Nanobody substitutions against a Rieske domain-containing protein

The target was a Rieske domain-containing protein, or possibly a single domain of one. The site was a patch of strands and loops with a mixture of hydrophobic, polar and charged side chains.

Target sequence: MLPGRNTTGTRGTHRAPRFASVMSDPTWVAVCRYEDLDAEHGVAVLVHGRGVAVFRSAEGRVLAVANRDPFSRGSALAKGLVGTVDGVTYVSCPTHLRAFDLDTGVCLEEPHVRVSTYDVRVREGMVEVGPRRAA

Starting nanobody (VHH) sequence: EVQLVESGGGLVQPGGSLRLSCAASGFPFGLFAMSWVRQAPGKGLEWVATITGIFLVTDYVDSVKGRFTISRDNAKKSLYLQMNSLRAEDTAVYYCAKGPIKDSPYFSRGQGTLVTVSS

This is the structural model for those sequences.
Amino acid sequence: MLPGRNTTGTRGTHRAPRFASVMSDPTWVAVCRYEDLDAEHGVAVLVHGRGVAVFRSAEGRVLAVANRDPFSRGSALAKGLVGTVDGVTYVSCPTHLRAFDLDTGVCLEEPHVRVSTYDVRVREGMVEVGPRRAA
Amino acid sequence: EVQLVESGGGLVQPGGSLRLSCAASGFPFGLFAMSWVRQAPGKGLEWVATITGIFLVTDYVDSVKGRFTISRDNAKKSLYLQMNSLRAEDTAVYYCAKGPIKDSPYFSRGQGTLVTVSS
């Protein structure tokens, strides 16, 4: 007689599945704790092997864009200066003096240039980056 | 809606000065590069100058460098062009425009203000 493997049994005990949503959606990547993301600052993270810059606005919103600066090969948008004017949150790159709207990815100085944006959410105190948004 | 209203044009002798103003509304003015463009009689639009929003970096067409100064006041949502040492060839309708213009023609502009430089 083989040592018992527990065959699948359904138990009727009621426990809230508080952690199931964190583990069940492979398109969302937990990248940092929300409290570790400073207001008006960004961090560079990897999401499925791609570099993503994640920001927190002064109002506490989280926003995510591609980390590569399209005007400079080696610059990272996560290192830029974050600000908000008239409800528009931006990151500015001091190396090439360009600013990007973090909601749309559009370069404000050259509106035909944009960076990819990503869905982002806060779940259970974790910042999660989701799919790249369609342009 | 984007609104741009130019003022300060007029008749001036060669060597004189004028200061143009542009009142802006309907967009987050301090974020956008702003430009002056001009149209001489019978000519196409010519880019004159640009000032960026965040870093306040300026650029000018060569023919006005050292004579014209672009500036802005983001608190007043206003764009300015100080024009010194004016020449007859500076005669044009001057337009305030949202955006850098130099690399793209797809921007809002105002109705313009006429500058006439005549001896």

Numbering runs sequentially along each chain and follows no antibody scheme. The target's strand residues at the site included Val85, Val88, Tyr90, Ser92, Cys93, Leu97 and Arg98, and its loops supplied Asp86, Pro94, Leu108, Glu109 and Pro111. All structures and effects on binding were computed rather than measured, and they could be mistaken. Each mutant was built on the best design so far and compared with it.

The first substitution was Pro28Ala, in the nanobody's CDR1. The starting design could not be placed reliably on the target, so the proline had no assignable contacts. The predicted interface was better than that of the start, and Pro28Ala was carried forward. The nanobody now took up a defined position, with Ala28 against target Asp86. Removing the proline ring may have let the loop's backbone adapt to the site.

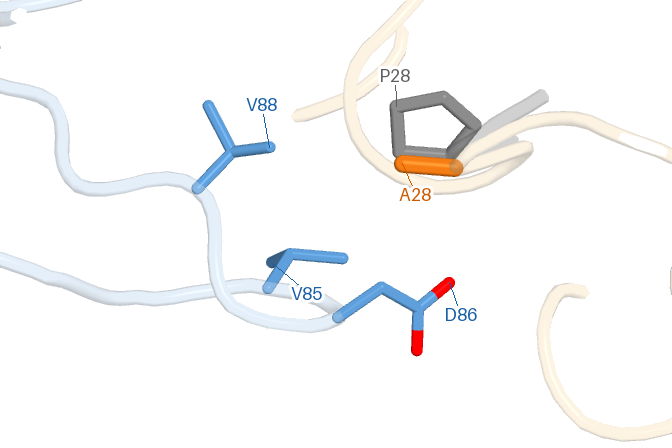
Pro28Ala near target Val85, Asp86 and Val88, with the old side chain in gray, the new one in orange and target residues in blue. Here and below, any dashes link polar atoms that lie close in one sampled model; the text counts only contacts that most of the models share.

Phe55Tyr added a hydroxyl to a CDR2 ring that lay against target Ser92, Pro94, Leu97 and Arg98. In the model this mutant behaved as a weaker binder, and it was set aside. Its placement was uncertain, which left no dependable contacts to explain the loss.

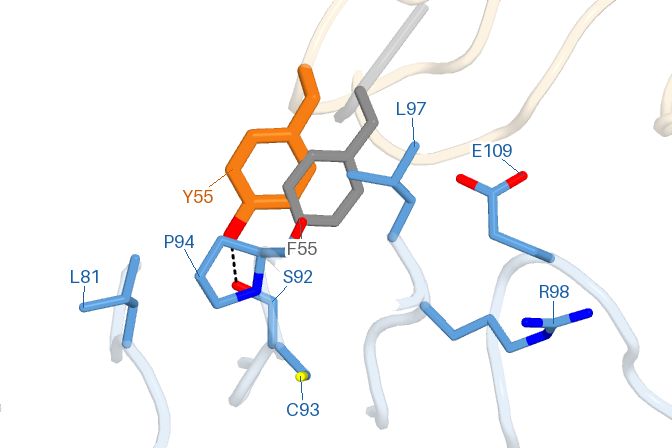
Phe55Tyr with target Ser92, Pro94, Leu97 and Arg98.

Phe55Leu replaced the same ring, on the same target residues, with a branched aliphatic side chain. The predicted outcome was a large loss of affinity, so Phe55 stayed. Again no reliable binding geometry emerged. Leucine is hydrophobic too, but it probably lacked the broad, flat face needed to cover this patch.

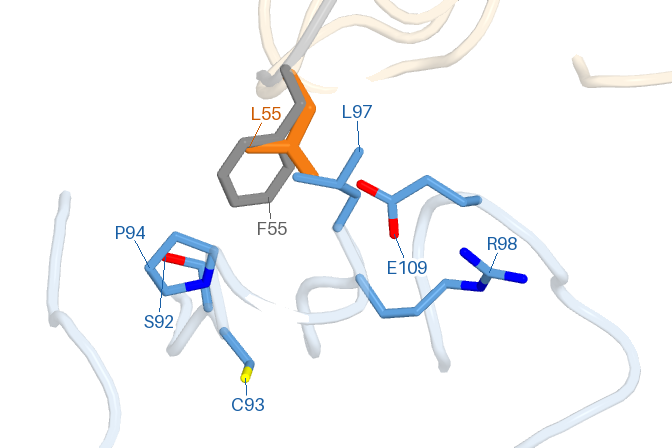
Phe55Leu laid onto the earlier design's pose, beside target Ser92, Pro94, Leu97 and Arg98.

Ala33Pro changed a CDR1 residue that only grazed target Leu108. With this substitution, binding was expected to be much better, and the mutant became the best design so far. Pro33 rested properly against that leucine, and elsewhere nanobody Lys77 gained a salt bridge to target Asp86. Proline adds a compact nonpolar surface and restricts the backbone, so it may have both filled a gap and steadied the loop.

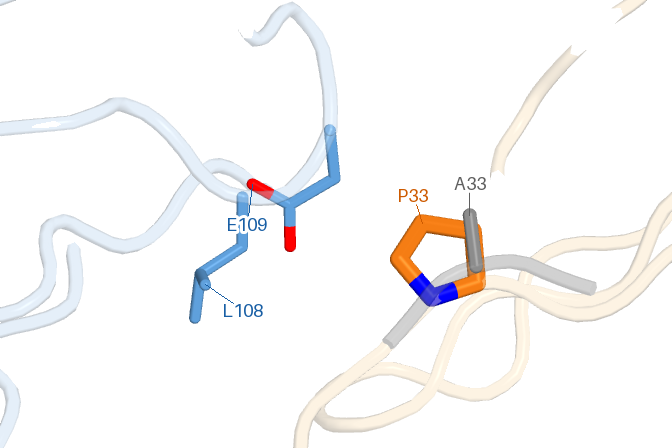
Ala33Pro next to target Leu108 and Glu109.

Phe32Met and Ile54Lys came together. In CDR1, Phe32 had leaned on target Leu108, and in CDR2, Ile54 had leaned on target Tyr90. The pair was predicted to be strongly unfavorable and was dropped. Met32 made no lasting contact, whereas Lys54 hydrogen-bonded to target Tyr90 and lay along it and Ser92. Lost aromatic packing or the cost of partly burying a charge could have been responsible, but the two were never separated.

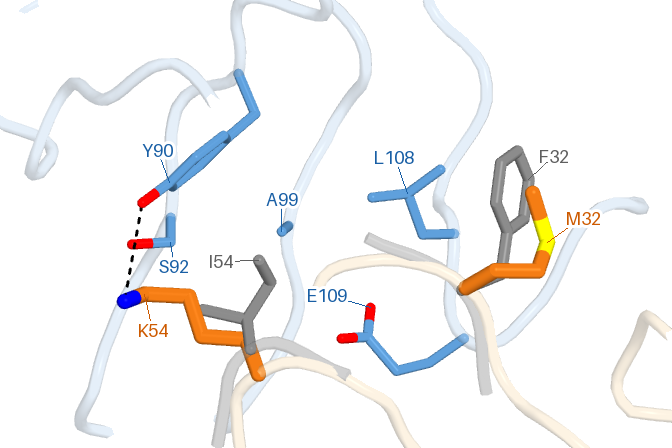
Phe32Met and Ile54Lys with target Tyr90, Ser92 and Leu108.

Phe55Tyr was then made on the design carrying Pro33, where the phenylalanine touched target Ser92, Cys93, Pro94, Leu97 and Arg98. The computed interface was about as good as that of the best design so far, which kept Phe55. Tyr55 formed a hydrogen bond to target Ser92 and retained the packing except at Arg98, perhaps an even trade. The same substitution had done harm earlier, which suggested that a better-seated CDR1 made it tolerable.

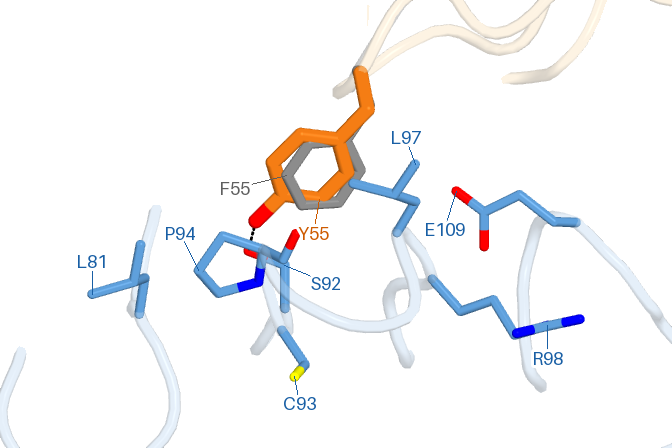
Phe55Tyr among target Ser92, Cys93, Pro94, Leu97 and Arg98.

Pro100Asn removed a CDR3 proline that sat against target Pro111. The mutant was modelled as a poorer binder and was not retained. Asn100 hydrogen-bonded to the backbone of target Glu109, but the contact with target Pro111 disappeared, as did that between nanobody Phe55 and target Cys93. A hydrogen bond has to compete with water, and this one apparently did not repay the lost packing and rigidity.

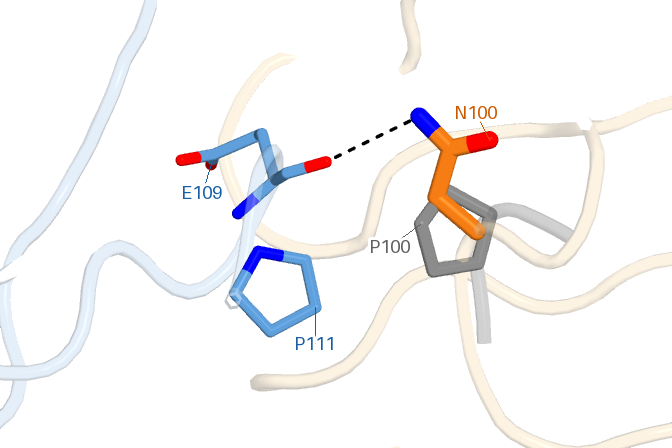
Pro100Asn beside target Glu109 and Pro111.

Pro33Gly took away the CDR1 ring that rested on target Leu108. The prediction was a steep fall in affinity, and Pro33 remained. The nanobody could no longer be positioned with confidence. Glycine has no side chain and a very flexible backbone, so it probably gave up both of the things proline had offered.

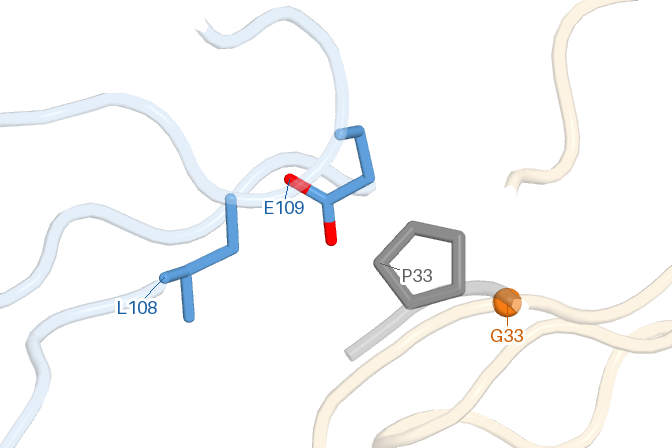
Pro33Gly near target Leu108 and Glu109.

Asp103Tyr altered a CDR3 residue with no persistent target contact. With tyrosine there, binding was expected to be comparable, and the substitution was not taken up. Tyr103 reached target Glu110 and His112, and nanobody Ala28 picked up target Val85. The new contacts may have been too peripheral and exposed to contribute much.

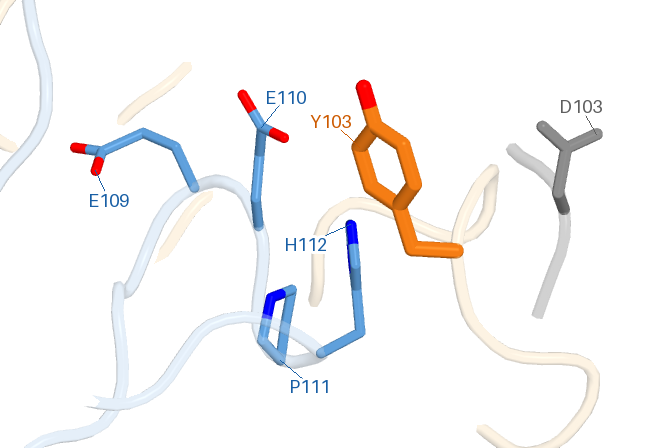
Asp103Tyr with target Glu110, Pro111 and His112, the old binder laid onto the new pose.

Ala28Val enlarged the CDR1 side chain lying against target Asp86. It was computed to be unfavorable, so alanine was kept. Val28 touched both Val85 and Asp86 of the target, but the salt bridge from nanobody Lys77 to that aspartate was lost. The branched side chain may have shifted the local geometry enough to part the charges.

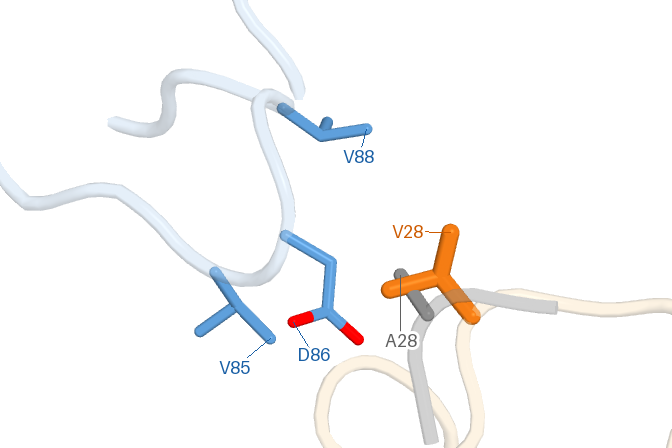
Ala28Val next to target Val85, Asp86 and Val88.

Val57Tyr put an aromatic ring where a CDR2 valine had met target Leu97. The predicted interface was far worse than that of the best design so far, and Val57 stayed. Tyr57 still met the same leucine, so the contacts did not account for the result. The ring may simply have been too bulky.

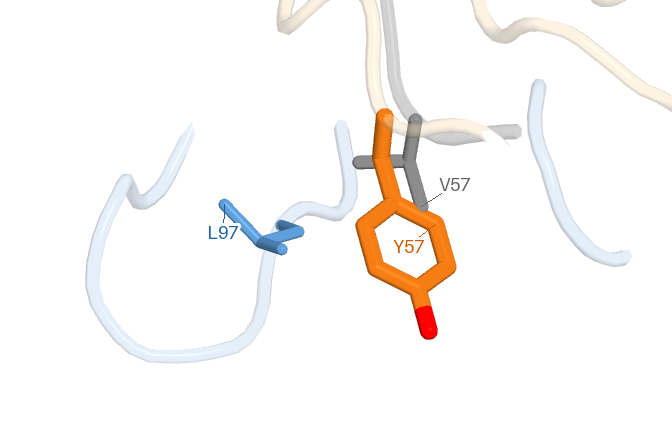
Val57Tyr beside target Leu97.

Ala28Leu and Phe55Val were made as a pair. Ala28 had touched target Asp86, and Phe55 had covered target Ser92, Cys93, Pro94, Leu97 and Arg98. The mutant behaved in the model as a much weaker binder and was discarded. It had no trustworthy placement on the target. Earlier single mutants cast suspicion on both extra bulk at nanobody position 28 and loss of the ring at 55, but neither could be singled out here.

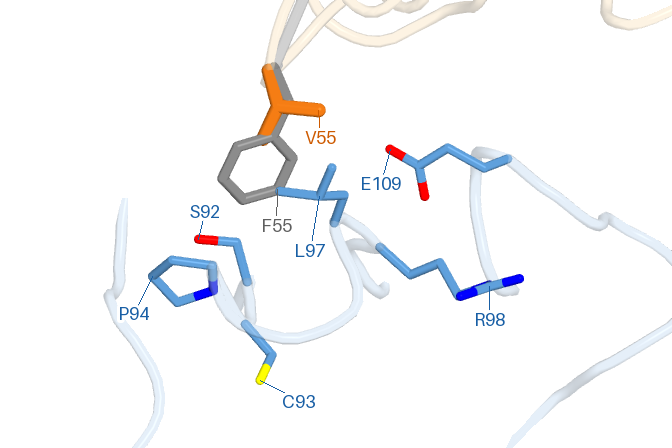
Phe55Val laid onto the earlier design's pose, near target Ser92, Cys93, Pro94, Leu97 and Arg98.

Phe27Tyr modified a CDR1 ring that just brushed target Asp86. The predicted outcome was essentially no change in affinity, and Phe27 was left in place. Tyr27 made the same glancing contact, so its hydroxyl probably had little to gain or disturb.

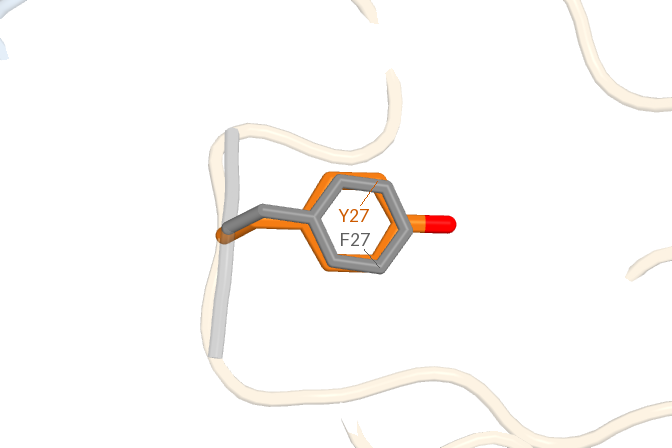
Phe27Tyr, with no target residue close enough to be drawn.

Leu31Val was combined with Phe55Tyr. In CDR1, Leu31 had contacted target Val85, Val88, Tyr90 and Leu108, while Phe55 lay on target Ser92, Cys93, Pro94, Leu97 and Arg98. With both substitutions, binding was expected to be better, and this became the best design so far. Val31 kept the leucine's partners except target Tyr90, and Tyr55 again exchanged contact with target Arg98 for a hydrogen bond to Ser92. The backbone of nanobody Gly30 also gained a hydrogen bond to target Asp86. Because Phe55Tyr alone had been neutral on the same parent, the gain probably depended on Val31, whose shorter side chain may have let CDR1 settle closer. Whether it also needed the tyrosine was not tested.

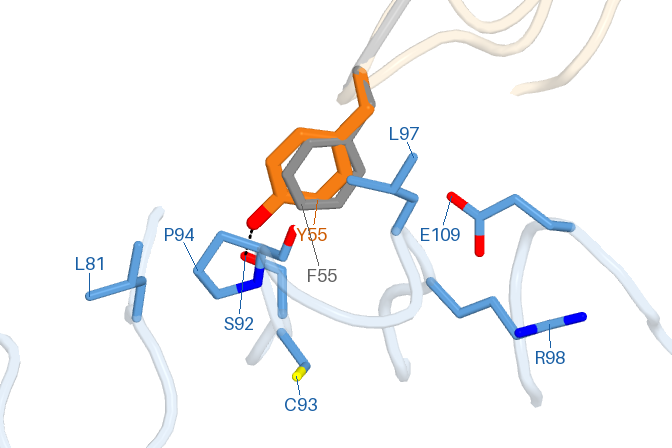
Phe55Tyr with target Ser92, Cys93, Pro94, Leu97 and Arg98.

Tyr55Arg replaced the ring that hydrogen-bonded to target Ser92 and lay over it, Cys93, Pro94 and Leu97. It was predicted to be highly unfavorable, and Tyr55 was retained. The model gave no dependable arrangement of the complex. A long, flexible, charged side chain was presumably a poor match for this largely nonpolar patch, and nearby target Arg98 may have repelled it.

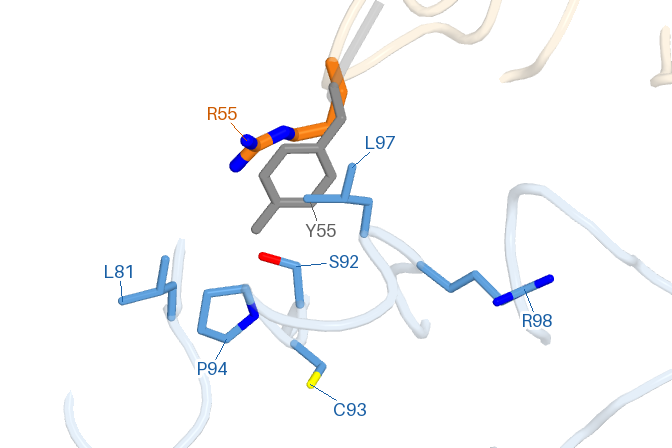
Tyr55Arg among target Ser92, Pro94, Leu97 and Arg98.

Val31Ser was paired with Tyr55Ile. Val31 had nestled against target Val85, Val88 and Leu108, and Tyr55 against target Ser92, Cys93, Pro94 and Leu97. The mutant was modelled as a severely compromised binder and was dropped. Its position on the target was unresolved. Serine brought a polar group to a hydrophobic cluster, and isoleucine lacked both the ring and its hydroxyl, so either or both could have caused the loss.

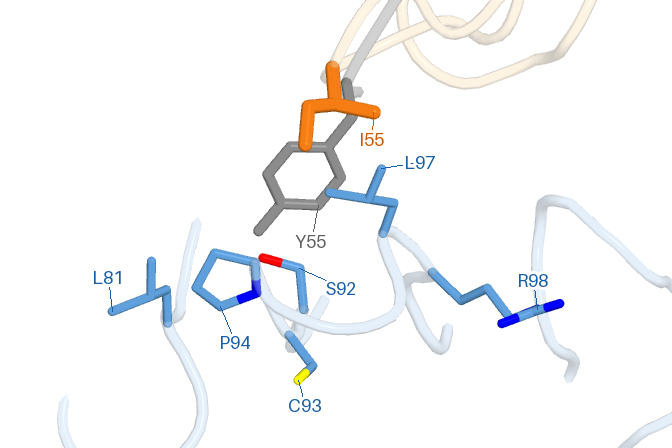
Tyr55Ile laid onto the earlier design's pose, beside target Ser92, Cys93, Pro94 and Leu97.

Pro33Tyr exchanged the CDR1 proline on target Leu108 for an aromatic residue. The prediction was a large drop in affinity, and proline stayed. Tyr33 touched target Leu108 and reached Glu109 as well. Taken with alanine and glycine, this suggested that the position rewarded a compact fit and a constrained backbone more than additional surface.

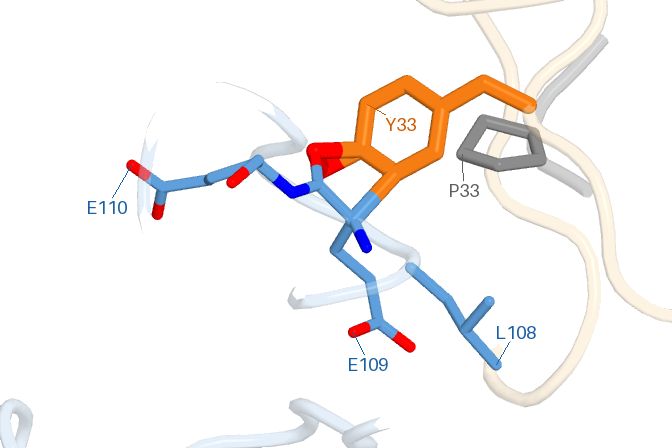
Pro33Tyr near target Leu108, Glu109 and Glu110.

The best design overall carried Pro28Ala, Leu31Val, Ala33Pro and Phe55Tyr. It was predicted to bind far better than the start, through a confidently modelled interface.

Final sequence: EVQLVESGGGLVQPGGSLRLSCAASGFAFGVFPMSWVRQAPGKGLEWVATITGIYLVTDYVDSVKGRFTISRDNAKKSLYLQMNSLRAEDTAVYYCAKGPIKDSPYFSRGQGTLVTVSS

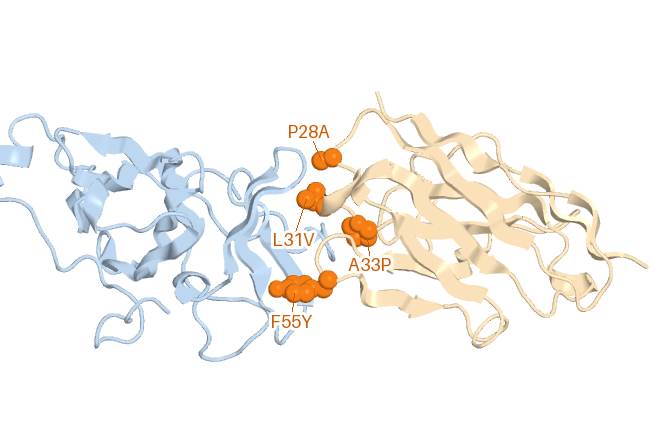
The whole final complex, with the target in pale blue, the nanobody in pale orange and the side chains that differ from the start as orange spheres.

Taken together, the predictions favored a CDR1 with compact side chains at three positions: alanine at 28 against target Asp86, valine at 31 among target Val85, Val88 and Leu108, and above all proline at 33 on target Leu108. In that arrangement the backbone of nanobody Phe29 and Gly30 hydrogen-bonded to target Asp86. In CDR2 they favored an aromatic ring at 55 over target Ser92, Cys93, Pro94 and Leu97, with phenylalanine and tyrosine about equal once Pro33 was present. Around it, nanobody Thr52, Ile54 and Val57 met target Glu109, Tyr90 and Leu97 respectively, while CDR3 placed Pro100 on target Pro111.

The predictions argued against giving up the nanobody's ring at 55, replacing its prolines at 33 or 100, or adding bulk at 28 or 57. Polar residues at 31 and 54 and loss of the ring at 32 were suspect too, though they appeared only in double mutants. Tyrosine at 27 or 103 brought no predicted benefit, and a new contact or hydrogen bond was generally worth less than preserving the close fit already there.